# Reshaping a minibinder for a Sporosarcina SLAP domain-containing protein

A tryptophan on a helix marks this binding site, which also takes in two more tryptophans on strands, an aspartate and a loop tyrosine. The target is a SLAP domain-containing protein from Sporosarcina, possibly a single domain of it.

Target sequence: MQTLFFQPAWDQTIAPADREKITHLFQSLHFKDGIHFSFLWEAVNYKEERLVTVLLHNVEDTPLKLANIAIDYLKDKQAMTGLFTLPLQVPERTTMPWTFIFSSDNQTDQLPAYTIVYNE

Starting minibinder, 67 residues: MTEKEKKAVEKIAAAIIAAKNGEPLSSSDGKEELSDEVYDRAYEIVKKEIPDINPEAFDYFLNRVLN

Modelled complex:
């Protein structure tokens, strides 16, 4: 049914603890209809950009192309909306890890199509 | 680039590439030398060894290496 996929660069290089956390979360999930996200972790890089890593779930029977898509990141009382284009399609019925980089360069006023909710 | 920055490029790129060969992603010196130039140089070195990498994956690995 749903498949956990690591893109090649991730599959070759991911830290074992991160792979175990992702695999365990994936095995515990009940999937909703449509495209959605499960929060994994966040970090802030040297440019003060927020790195938000998620499991991206395509539960549809068709490949997903995310192009010029507004995504909200909600943490506590703060929200950031970024505009994103992924360089690959997400295959049908596929879950994969992805890092969204929220920065001033991709900030947008567009209404978000999707929301990522911070979860400690 | 300064000599410290060149050394940071080498250390960061080597750490990420070593993880490909089964080494743990571990802290590396070079966080203090990060700049767009150091980042771009490290990314280009890593991409030669890991051709499928993209900026999103590289940023994830960079953060894991430095923290």
């Amino acid at each position: 049914m749903q498949t956990l996929f690591f893109q090649p660069a991730w599959d070759q290089t991911i830290a074992p603890a991160d792979r175990e956390k992702i695999t365990h979360l994936f095995q515990s999930l009940h999937f909703k209809d449509g495209i959605h996200f499960s929060f994994l972790w966040e970090a802030v890089n040297y440019k003060e950009e927020r790195l938000v890593t998620v499991l991206l779930h395509n539960v549809e029977d068709t490949p997903l192309k995310l192009a010029n898509i507004a995504i909200d990141y909600l943490k506590d009382k703060q929200a950031m909306t970024g505009l994103f284009t992924l360089p690959l399609q997400v295959p049908e019925r596929t879950t994969m890890p992805w890092t969204f980089i929220f920065s001033s360069d991709n900030q947008t006023d567009q209404l978000p199509a999707y929301t990522i909710v911070y979860n400690e | 680039m300064t000599e410290k920055e060149k050394k940071a490029v080498e250390k960061i790129a080597a750490a990420i590439i070593a993880a490909k060969n089964g080494e743990p992603l571990s802290s590396s010196d070079g966080k203090e030398e990060l700049s767009d130039e150091v980042y771009d140089r490290a990314y280009e070195i890593v991409k030669k060894e890991i051709p499928d990498i993209n900026p999103e994956a590289f940023d994830y690995f960079l953060n894991r290496v430095l923290n």

Every structure and every effect on binding described here is computed, not measured.

At the start, the binder's fourth helix lies against target residues including Trp10, Asp18, Trp41 and Trp98, while its third helix and a nearby loop meet target Tyr46. All substitutions are in the binder. Each candidate is made from the running best, initially the starting design, and compared with it.

## 1. Glu33→Lys

Binder Glu33, in helix 2, has no steady contact with the target. What does reversing its charge do?

Prediction: The substitution is expected to hurt greatly, and the binder can no longer be placed reliably. The contacts do not explain why.

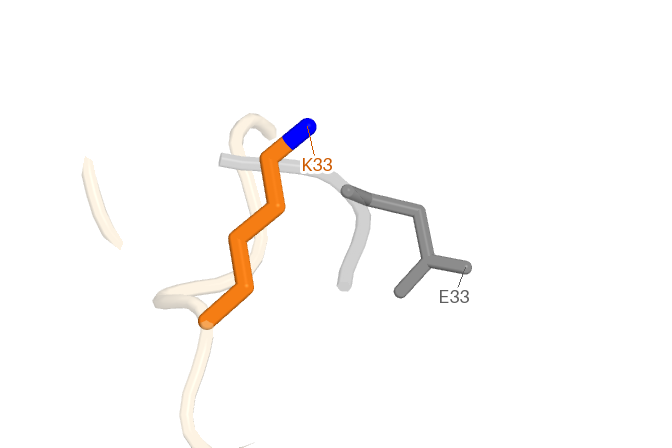
Glu33→Lys laid onto the earlier pose, with the old side chain gray and the new one orange; target residues, blue in other close-ups, are too distant to appear. In every panel, a dashed line is a polar contact in that particular model; the text follows the consensus of the predictions, so the two can differ.

## 2. Asn63→Asp

Binder Asn63, in helix 4, grazes target Ala43 and Leu51. How does an acid of the same shape fare?

Prediction: It is predicted to diminish binding sharply, leaving no trustworthy pose. Extra negative charge near binder Asp59 and target Glu49 may be unfavorable in this sequence.

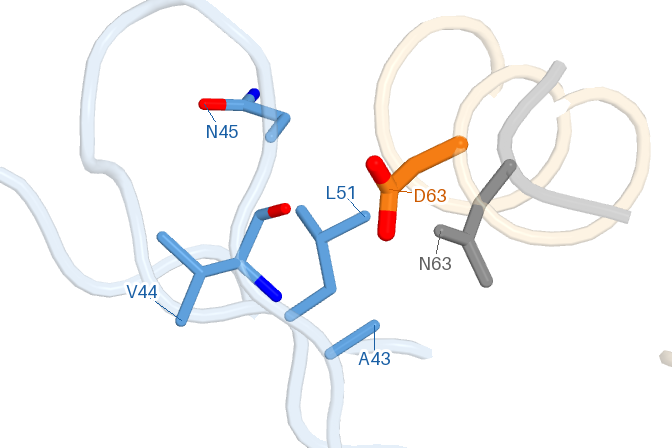
Asn63→Asp laid onto the earlier pose, with target Ala43, Val44, Asn45 and Leu51.

## 3. Ile17→Val + Asp36→Glu + Asn54→Asp

Ile17 in helix 1 makes no lasting target contact. Asp36 in helix 3 hydrogen-bonds to target Tyr46, and loop residue Asn54 to target Gln7. What follows from three conservative substitutions?

Prediction: The candidate is far inferior by the score, and its placement is uncertain. Lengthening one hydrogen-bonding side chain and removing the other's donor could disrupt both bonds, but neither effect is isolated.

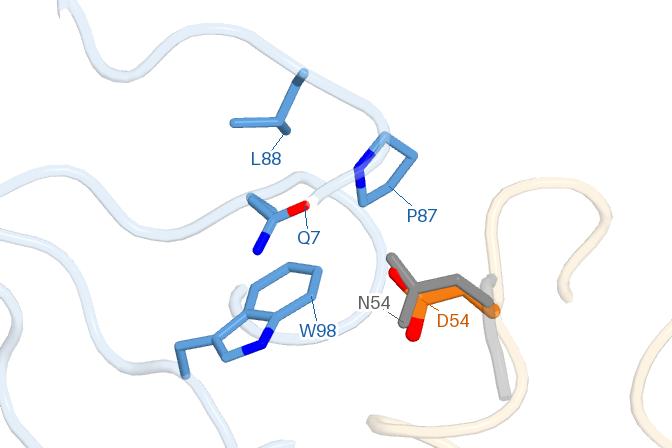
Asn54→Asp with target Gln7, Pro87, Leu88 and Trp98.

## 4. Leu25→Val + Asp59→Leu + Tyr60→Phe

Loop residue Leu25 brushes target Thr13 and Ala15. In helix 4, Asp59 rests on target Leu51 and Ile101, near the target's like-charged Glu49. Tyr60 lies against target Trp10, Ile14 and Trp41 and hydrogen-bonds to Asp18. How does a less polar face perform?

Prediction: The set is expected to reduce affinity greatly, and no dependable complex emerges. Losing the tyrosine hydroxyl may outweigh any relief of repulsion, though the other substitutions could be responsible.

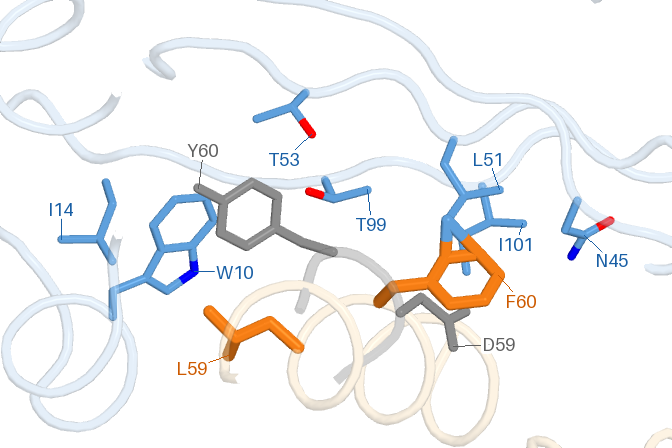
Tyr60→Phe + Asp59→Leu among target residues including Trp10, Ile14, Leu51 and Ile101.

## 5. Leu34→Ile + Arg41→Glu + Asn63→Asp

Loop residue Leu34 leans on target Tyr46, Arg41 in helix 3 has no stable target partner, and Asn63 grazes target Ala43 and Leu51. What happens when Asp63 returns in this company?

Prediction: The combination is predicted to boost binding greatly and becomes the running best. Ile34 stays on target Tyr46, Glu41 has no steady contact, and Asp63 settles against target Ala43. Binder Pro24, Ala57 and Arg64 gain contacts with target Pro16, Trp10 and Trp41, respectively, suggesting a closer overall fit. Asn63→Asp alone scores poorly, so the gain needs at least one of its companions, but none can be singled out.

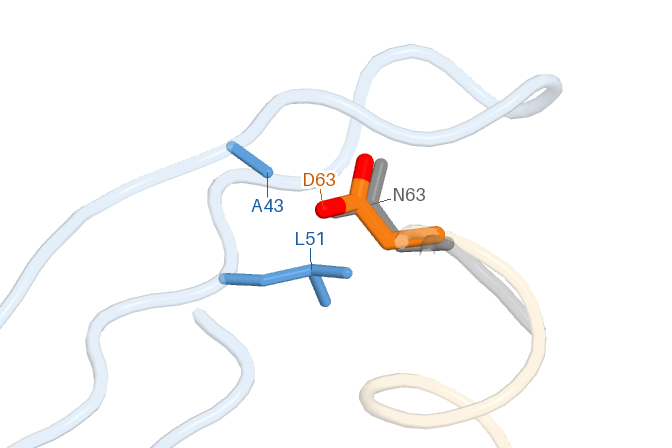
Asn63→Asp with target Ala43 and Leu51.

## 6. Ser35→Thr

Loop residue Ser35 only skims target Tyr46. Does an added methyl group matter?

Prediction: It is expected to hurt. Thr35 makes the same faint contact, so the interface offers no explanation; a branched side chain may suit the loop less well.

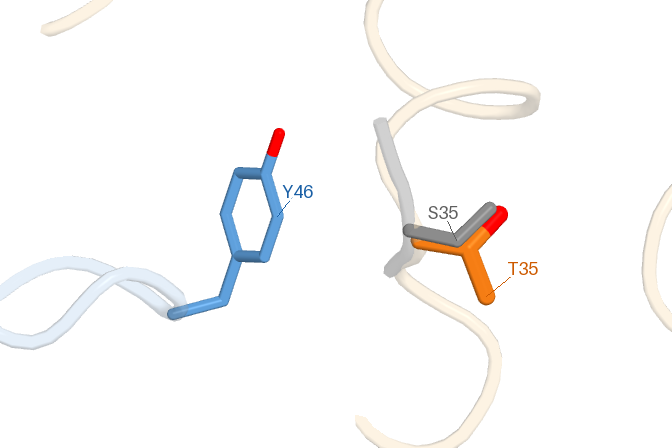
Ser35→Thr beside target Tyr46.

## 7. Gly30→Ile

Gly30 in helix 2 makes no consistent target contact. What does a bulky hydrophobic residue do here?

Prediction: It is expected to enhance affinity and is carried forward. Ile30 has no steady target contact either. Binder Ile50 gains target Gln12, while binder Ala19, Leu25 and Ile53 lose contacts. The benefit seems indirect, perhaps from a less flexible backbone.

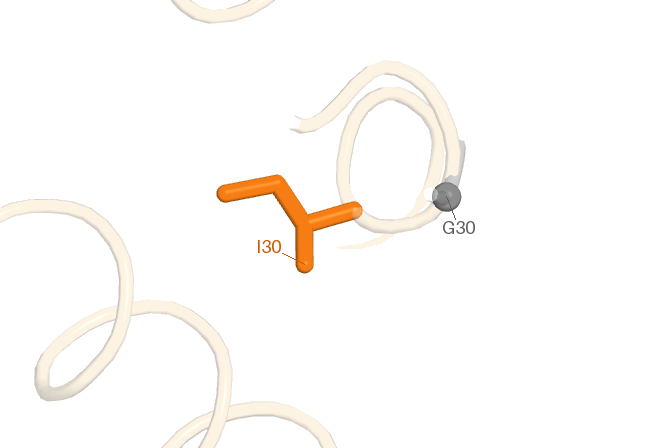
Gly30→Ile, with the old binder laid onto the new pose and no target residue near enough to draw.

## 8. Ser35→Ile + Glu56→Trp + Arg64→Leu

Ser35 skims target Tyr46. In helix 4, Glu56 lies across target Trp98, Thr99 and Ile101, and Arg64 forms a salt bridge with target Asp18. How do three hydrophobic replacements fare?

Prediction: They are predicted to diminish binding severely, with no reliable docking arrangement. Leucine cannot keep the salt bridge and tryptophan may crowd the target strand, but their shares of the loss are unknown.

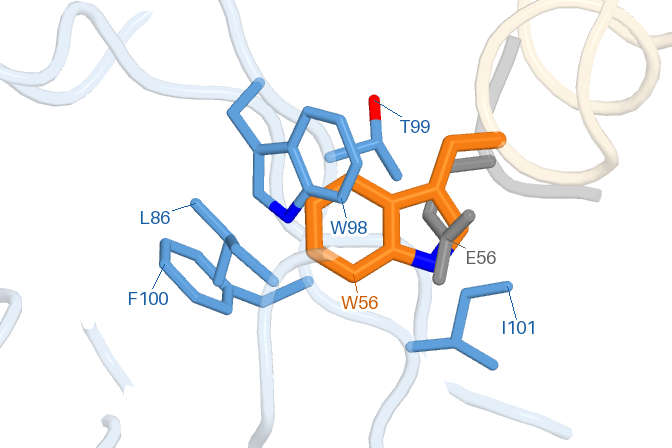
Glu56→Trp laid onto the earlier pose, with target Leu86, Trp98, Thr99, Phe100 and Ile101.

## 9. Ser28→Val + Lys47→Glu + Val65→Ile

These residues sit in helices 2, 3 and 4, and none steadily touches the target. What comes of changing all three?

Prediction: This candidate is far inferior by the score. The new side chains also stay off the target. Binder Asp52 gains target Pro8 and binder Asn54 bonds to target Gln7, while Ile50 leaves target Gln12. These shifts do not account for so large a loss.

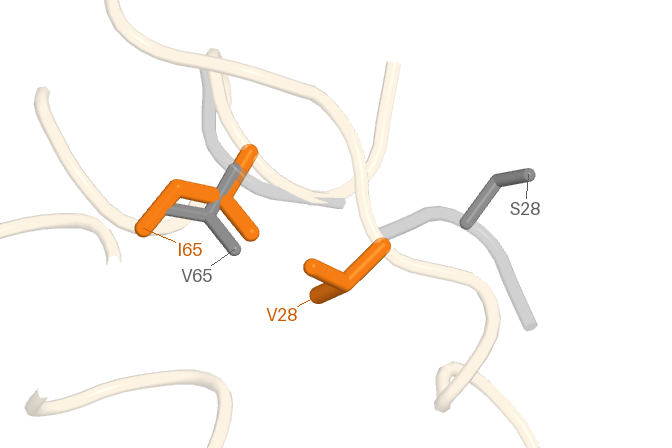
Ser28→Val + Val65→Ile, with the old binder laid onto the new pose and no target residue within drawing range.

## 10. Ile50→Thr

Loop residue Ile50 nestles against target Ala9 and Gln12. How does a smaller, more polar side chain compare?

Prediction: It is expected to reduce affinity. Thr50 keeps target Ala9 but loses Gln12, suggesting that isoleucine's nonpolar bulk covers this patch better.

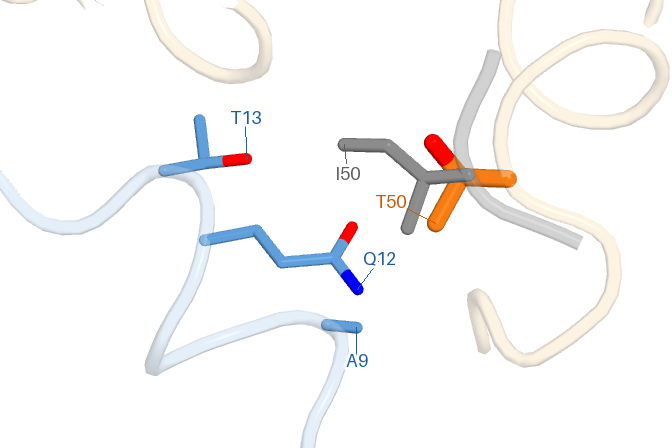
Ile50→Thr with target Ala9, Gln12 and Thr13.

## 11. Lys20→Gly + Ser35→Asn + Arg64→Lys

Lys20 in helix 1 lightly touches target Gln12, Ser35 skims target Tyr46, and Arg64 pairs with target Asp18. What is the joint effect?

Prediction: The trio is expected to hurt badly. Lys64 keeps the salt bridge, and Gly20 and Asn35 make only faint contacts. Binder Ile50 loses target Gln12, though other contacts form. The interface gives no clear cause; glycine may destabilize helix 1.

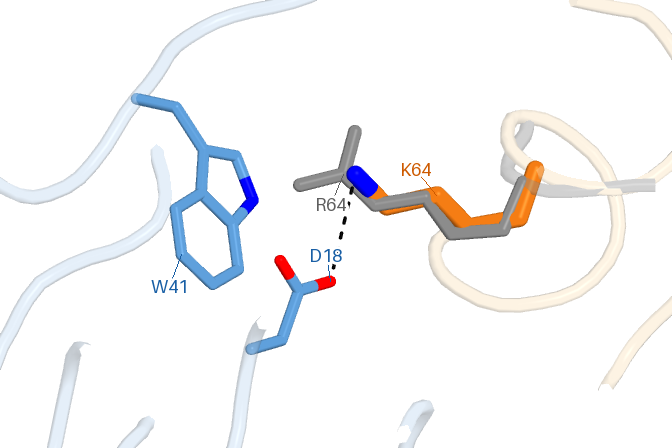
Arg64→Lys with target Asp18 and Trp41.

## 12. Ala19→Gln

Ala19 in helix 1 just reaches target Gln12 and Thr13. What does a longer, polar side chain do?

Prediction: It is predicted to boost binding and joins the running best. Gln19 rests on target Ala15. Binder Lys20 gains packing and a backbone-to-backbone hydrogen bond with target Thr13, and binder Glu49 gains a backbone hydrogen bond to target Gln12. These plausibly outweigh the contacts binder Tyr60 loses with target Ile14, Ala15 and Asp18.

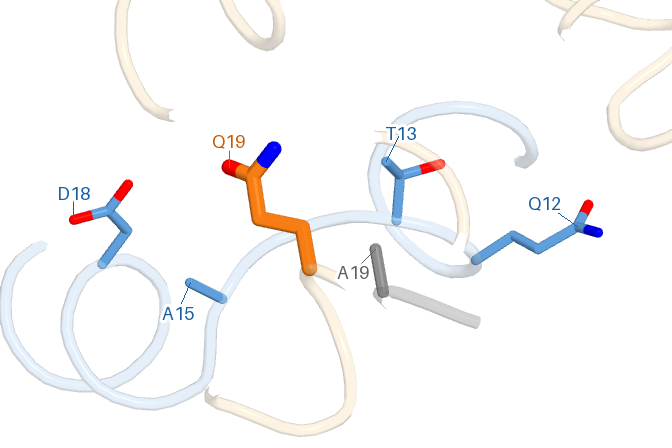
Ala19→Gln with target Gln12, Thr13, Ala15 and Asp18.

## 13. Glu56→Asp

Glu56 spans target Trp98, Thr99 and Ile101. How does the same charge on a shorter side chain perform?

Prediction: It is expected to reduce affinity sharply. Asp56 keeps target Trp98 and Ile101 but gives up Thr99, which binder Tyr60 now touches. Contacts with target Gln12 are lost, as is binder Ala57's with target Trp10. Reach, not charge alone, appears to matter here.

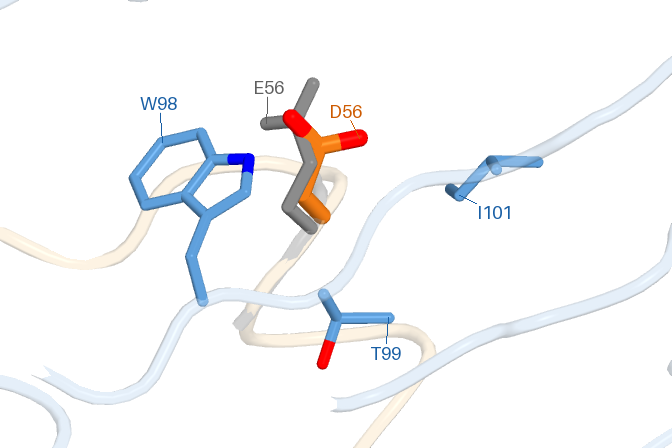
Glu56→Asp with target Trp98, Thr99 and Ile101.

## 14. Phe61→Leu

Phe61 in helix 4 sits against target Trp10, Thr13 and Ile14. What happens with an aliphatic side chain in place of the ring?

Prediction: Leucine is far inferior by the score. It retains only target Thr13, and the backbone hydrogen bonds of binder Lys20 and Glu49 vanish, despite gains by binder Asn54 and Tyr60. The broad ring probably fills space that leucine cannot.

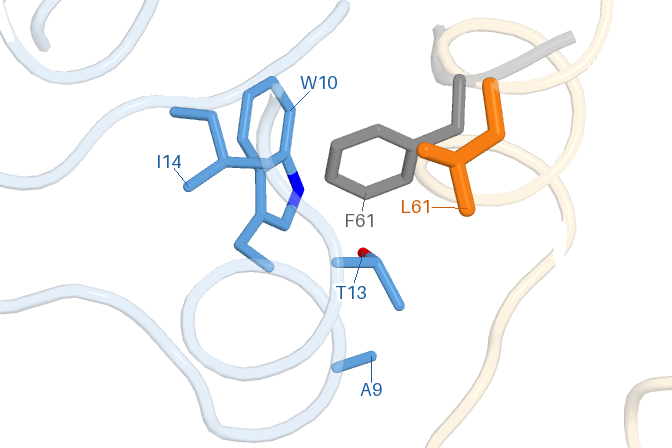
Phe61→Leu with target Ala9, Trp10, Thr13 and Ile14.

## 15. Ile50→Leu + Asn54→Asp + Phe61→Tyr

Ile50 now covers target Ala9, Gln12 and Thr13. Asn54 brushes target Gln7, Pro87 and Trp98, and Phe61 meets target Trp10, Thr13 and Ile14. How do their close relatives fare?

Prediction: Together they are predicted to diminish binding greatly. The pose shifts, Leu50 loses steady contact, and Asp54 only grazes target Ala9. Tyr61 hydrogen-bonds to target Asp18 and the Ala15 backbone. Its hydroxyl may draw the ring from its nonpolar seat, though that effect is not isolated.

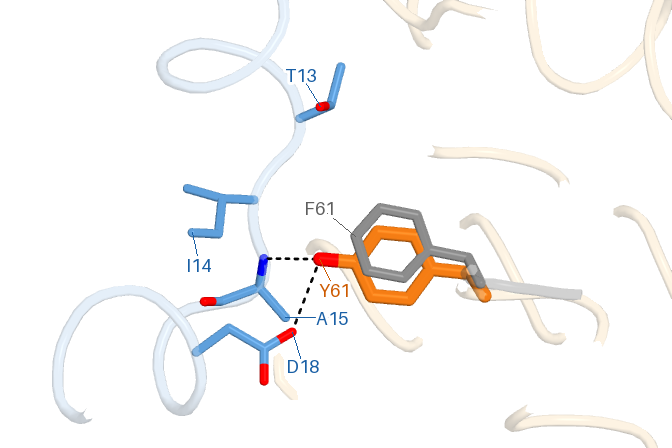
Phe61→Tyr, with the old binder laid onto the new pose, beside target Thr13, Ile14, Ala15 and Asp18.

## 16. Gln19→His

Gln19 rests on target Ala15. What does an imidazole ring change?

Prediction: It is expected to hurt. His19 hydrogen-bonds to the target backbone at Thr13 and Ala15 and touches Ile14 and Ala15, while binder Ile53 loses target Ala9. The new bonds may not repay the cost of stripping water from polar groups.

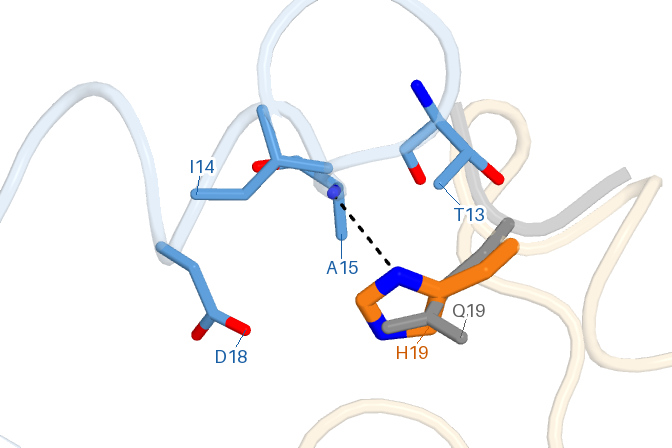
Gln19→His with target Thr13, Ile14, Ala15 and Asp18.

## 17. Arg64→Lys

Arg64 forms a salt bridge with target Asp18 and leans on Trp41. What does lysine do on its own?

Prediction: The candidate is about level by the score, and the running best keeps arginine. Lys64 preserves both contacts, so either long cation seems adequate. This points to the other substitutions in candidate 11 as the source of its loss, although the background differs.

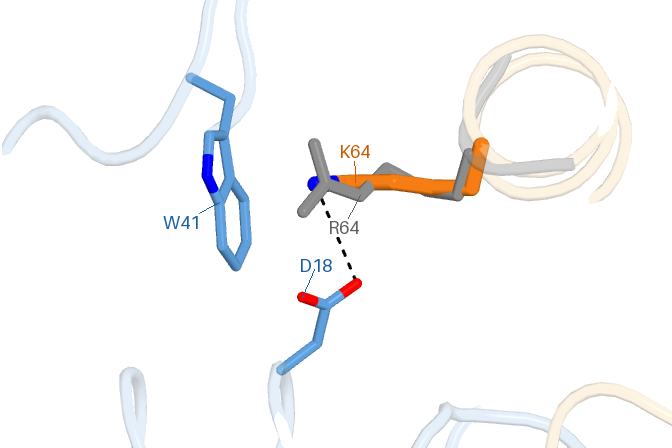
Arg64→Lys beside target Asp18 and Trp41.

## 18. Phe61→Glu

Phe61 contacts target Trp10, Thr13 and Ile14. How does a carboxylate fare there?

Prediction: It is expected to reduce affinity greatly. Glu61 hydrogen-bonds to target Thr13 and the Ile14 backbone but leaves Trp10, and binder Lys20 and Glu49 again lose their backbone bonds. Polar contacts seem a poor trade for the ring's packing.

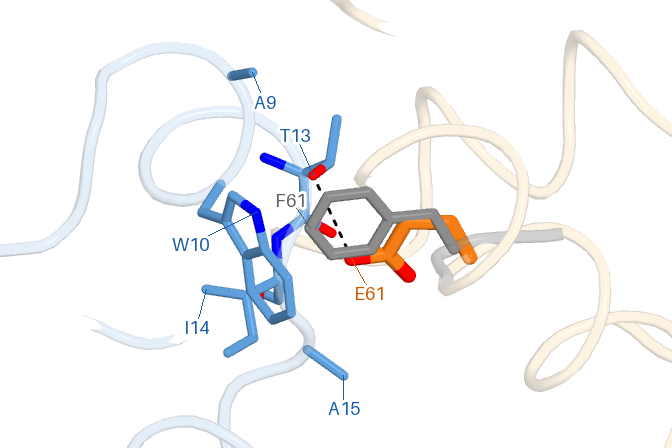
Phe61→Glu with target Ala9, Trp10, Thr13, Ile14 and Ala15.

## The resulting design

Candidate 12 is the overall best, far superior to the start by the score, with a confidently modelled interface. It carries Ala19→Gln + Gly30→Ile + Leu34→Ile + Arg41→Glu + Asn63→Asp.

Final sequence: MTEKEKKAVEKIAAAIIAQKNGEPLSSSDIKEEISDEVYDEAYEIVKKEIPDINPEAFDYFLDRVLN

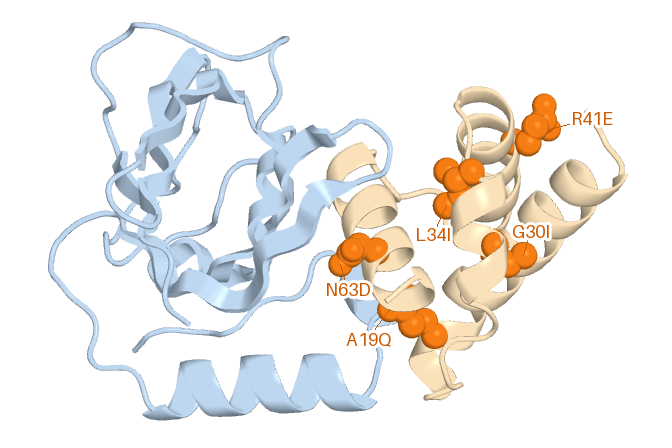
The whole final complex, with the target pale blue, the binder pale orange and side chains that differ from the start as orange spheres.

## What this target wants

The predictions favor an interface carried by binder helix 4. Position 61 suits phenylalanine: every replacement tried loses its contact with target Trp10. Position 56 favors glutamate's reach across target Trp98, Thr99 and Ile101, and position 64 a long cation for target Asp18 and Trp41. Binder Tyr60 supplies both aromatic packing and a hydrogen bond to target Asp18, though it is never varied alone.

Around this core, the predictions favor binder Ile50 against the target's Ala9 to Thr13 stretch and binder Gln19 against target Ala15. Binder Ile34, Asp36 and Tyr39 hold target Tyr46, with serine preferred at position 35. Ile30 appears to help indirectly, while Ile34, Glu41 and Asp63 are supported only as a set.

The predictions argue against shortening binder positions 50 or 56, replacing Phe61, or introducing Lys33, His19 or an unaccompanied Asp63. They also caution against assuming that an extra hydrogen bond helps, or that a conservative or distant substitution is harmless.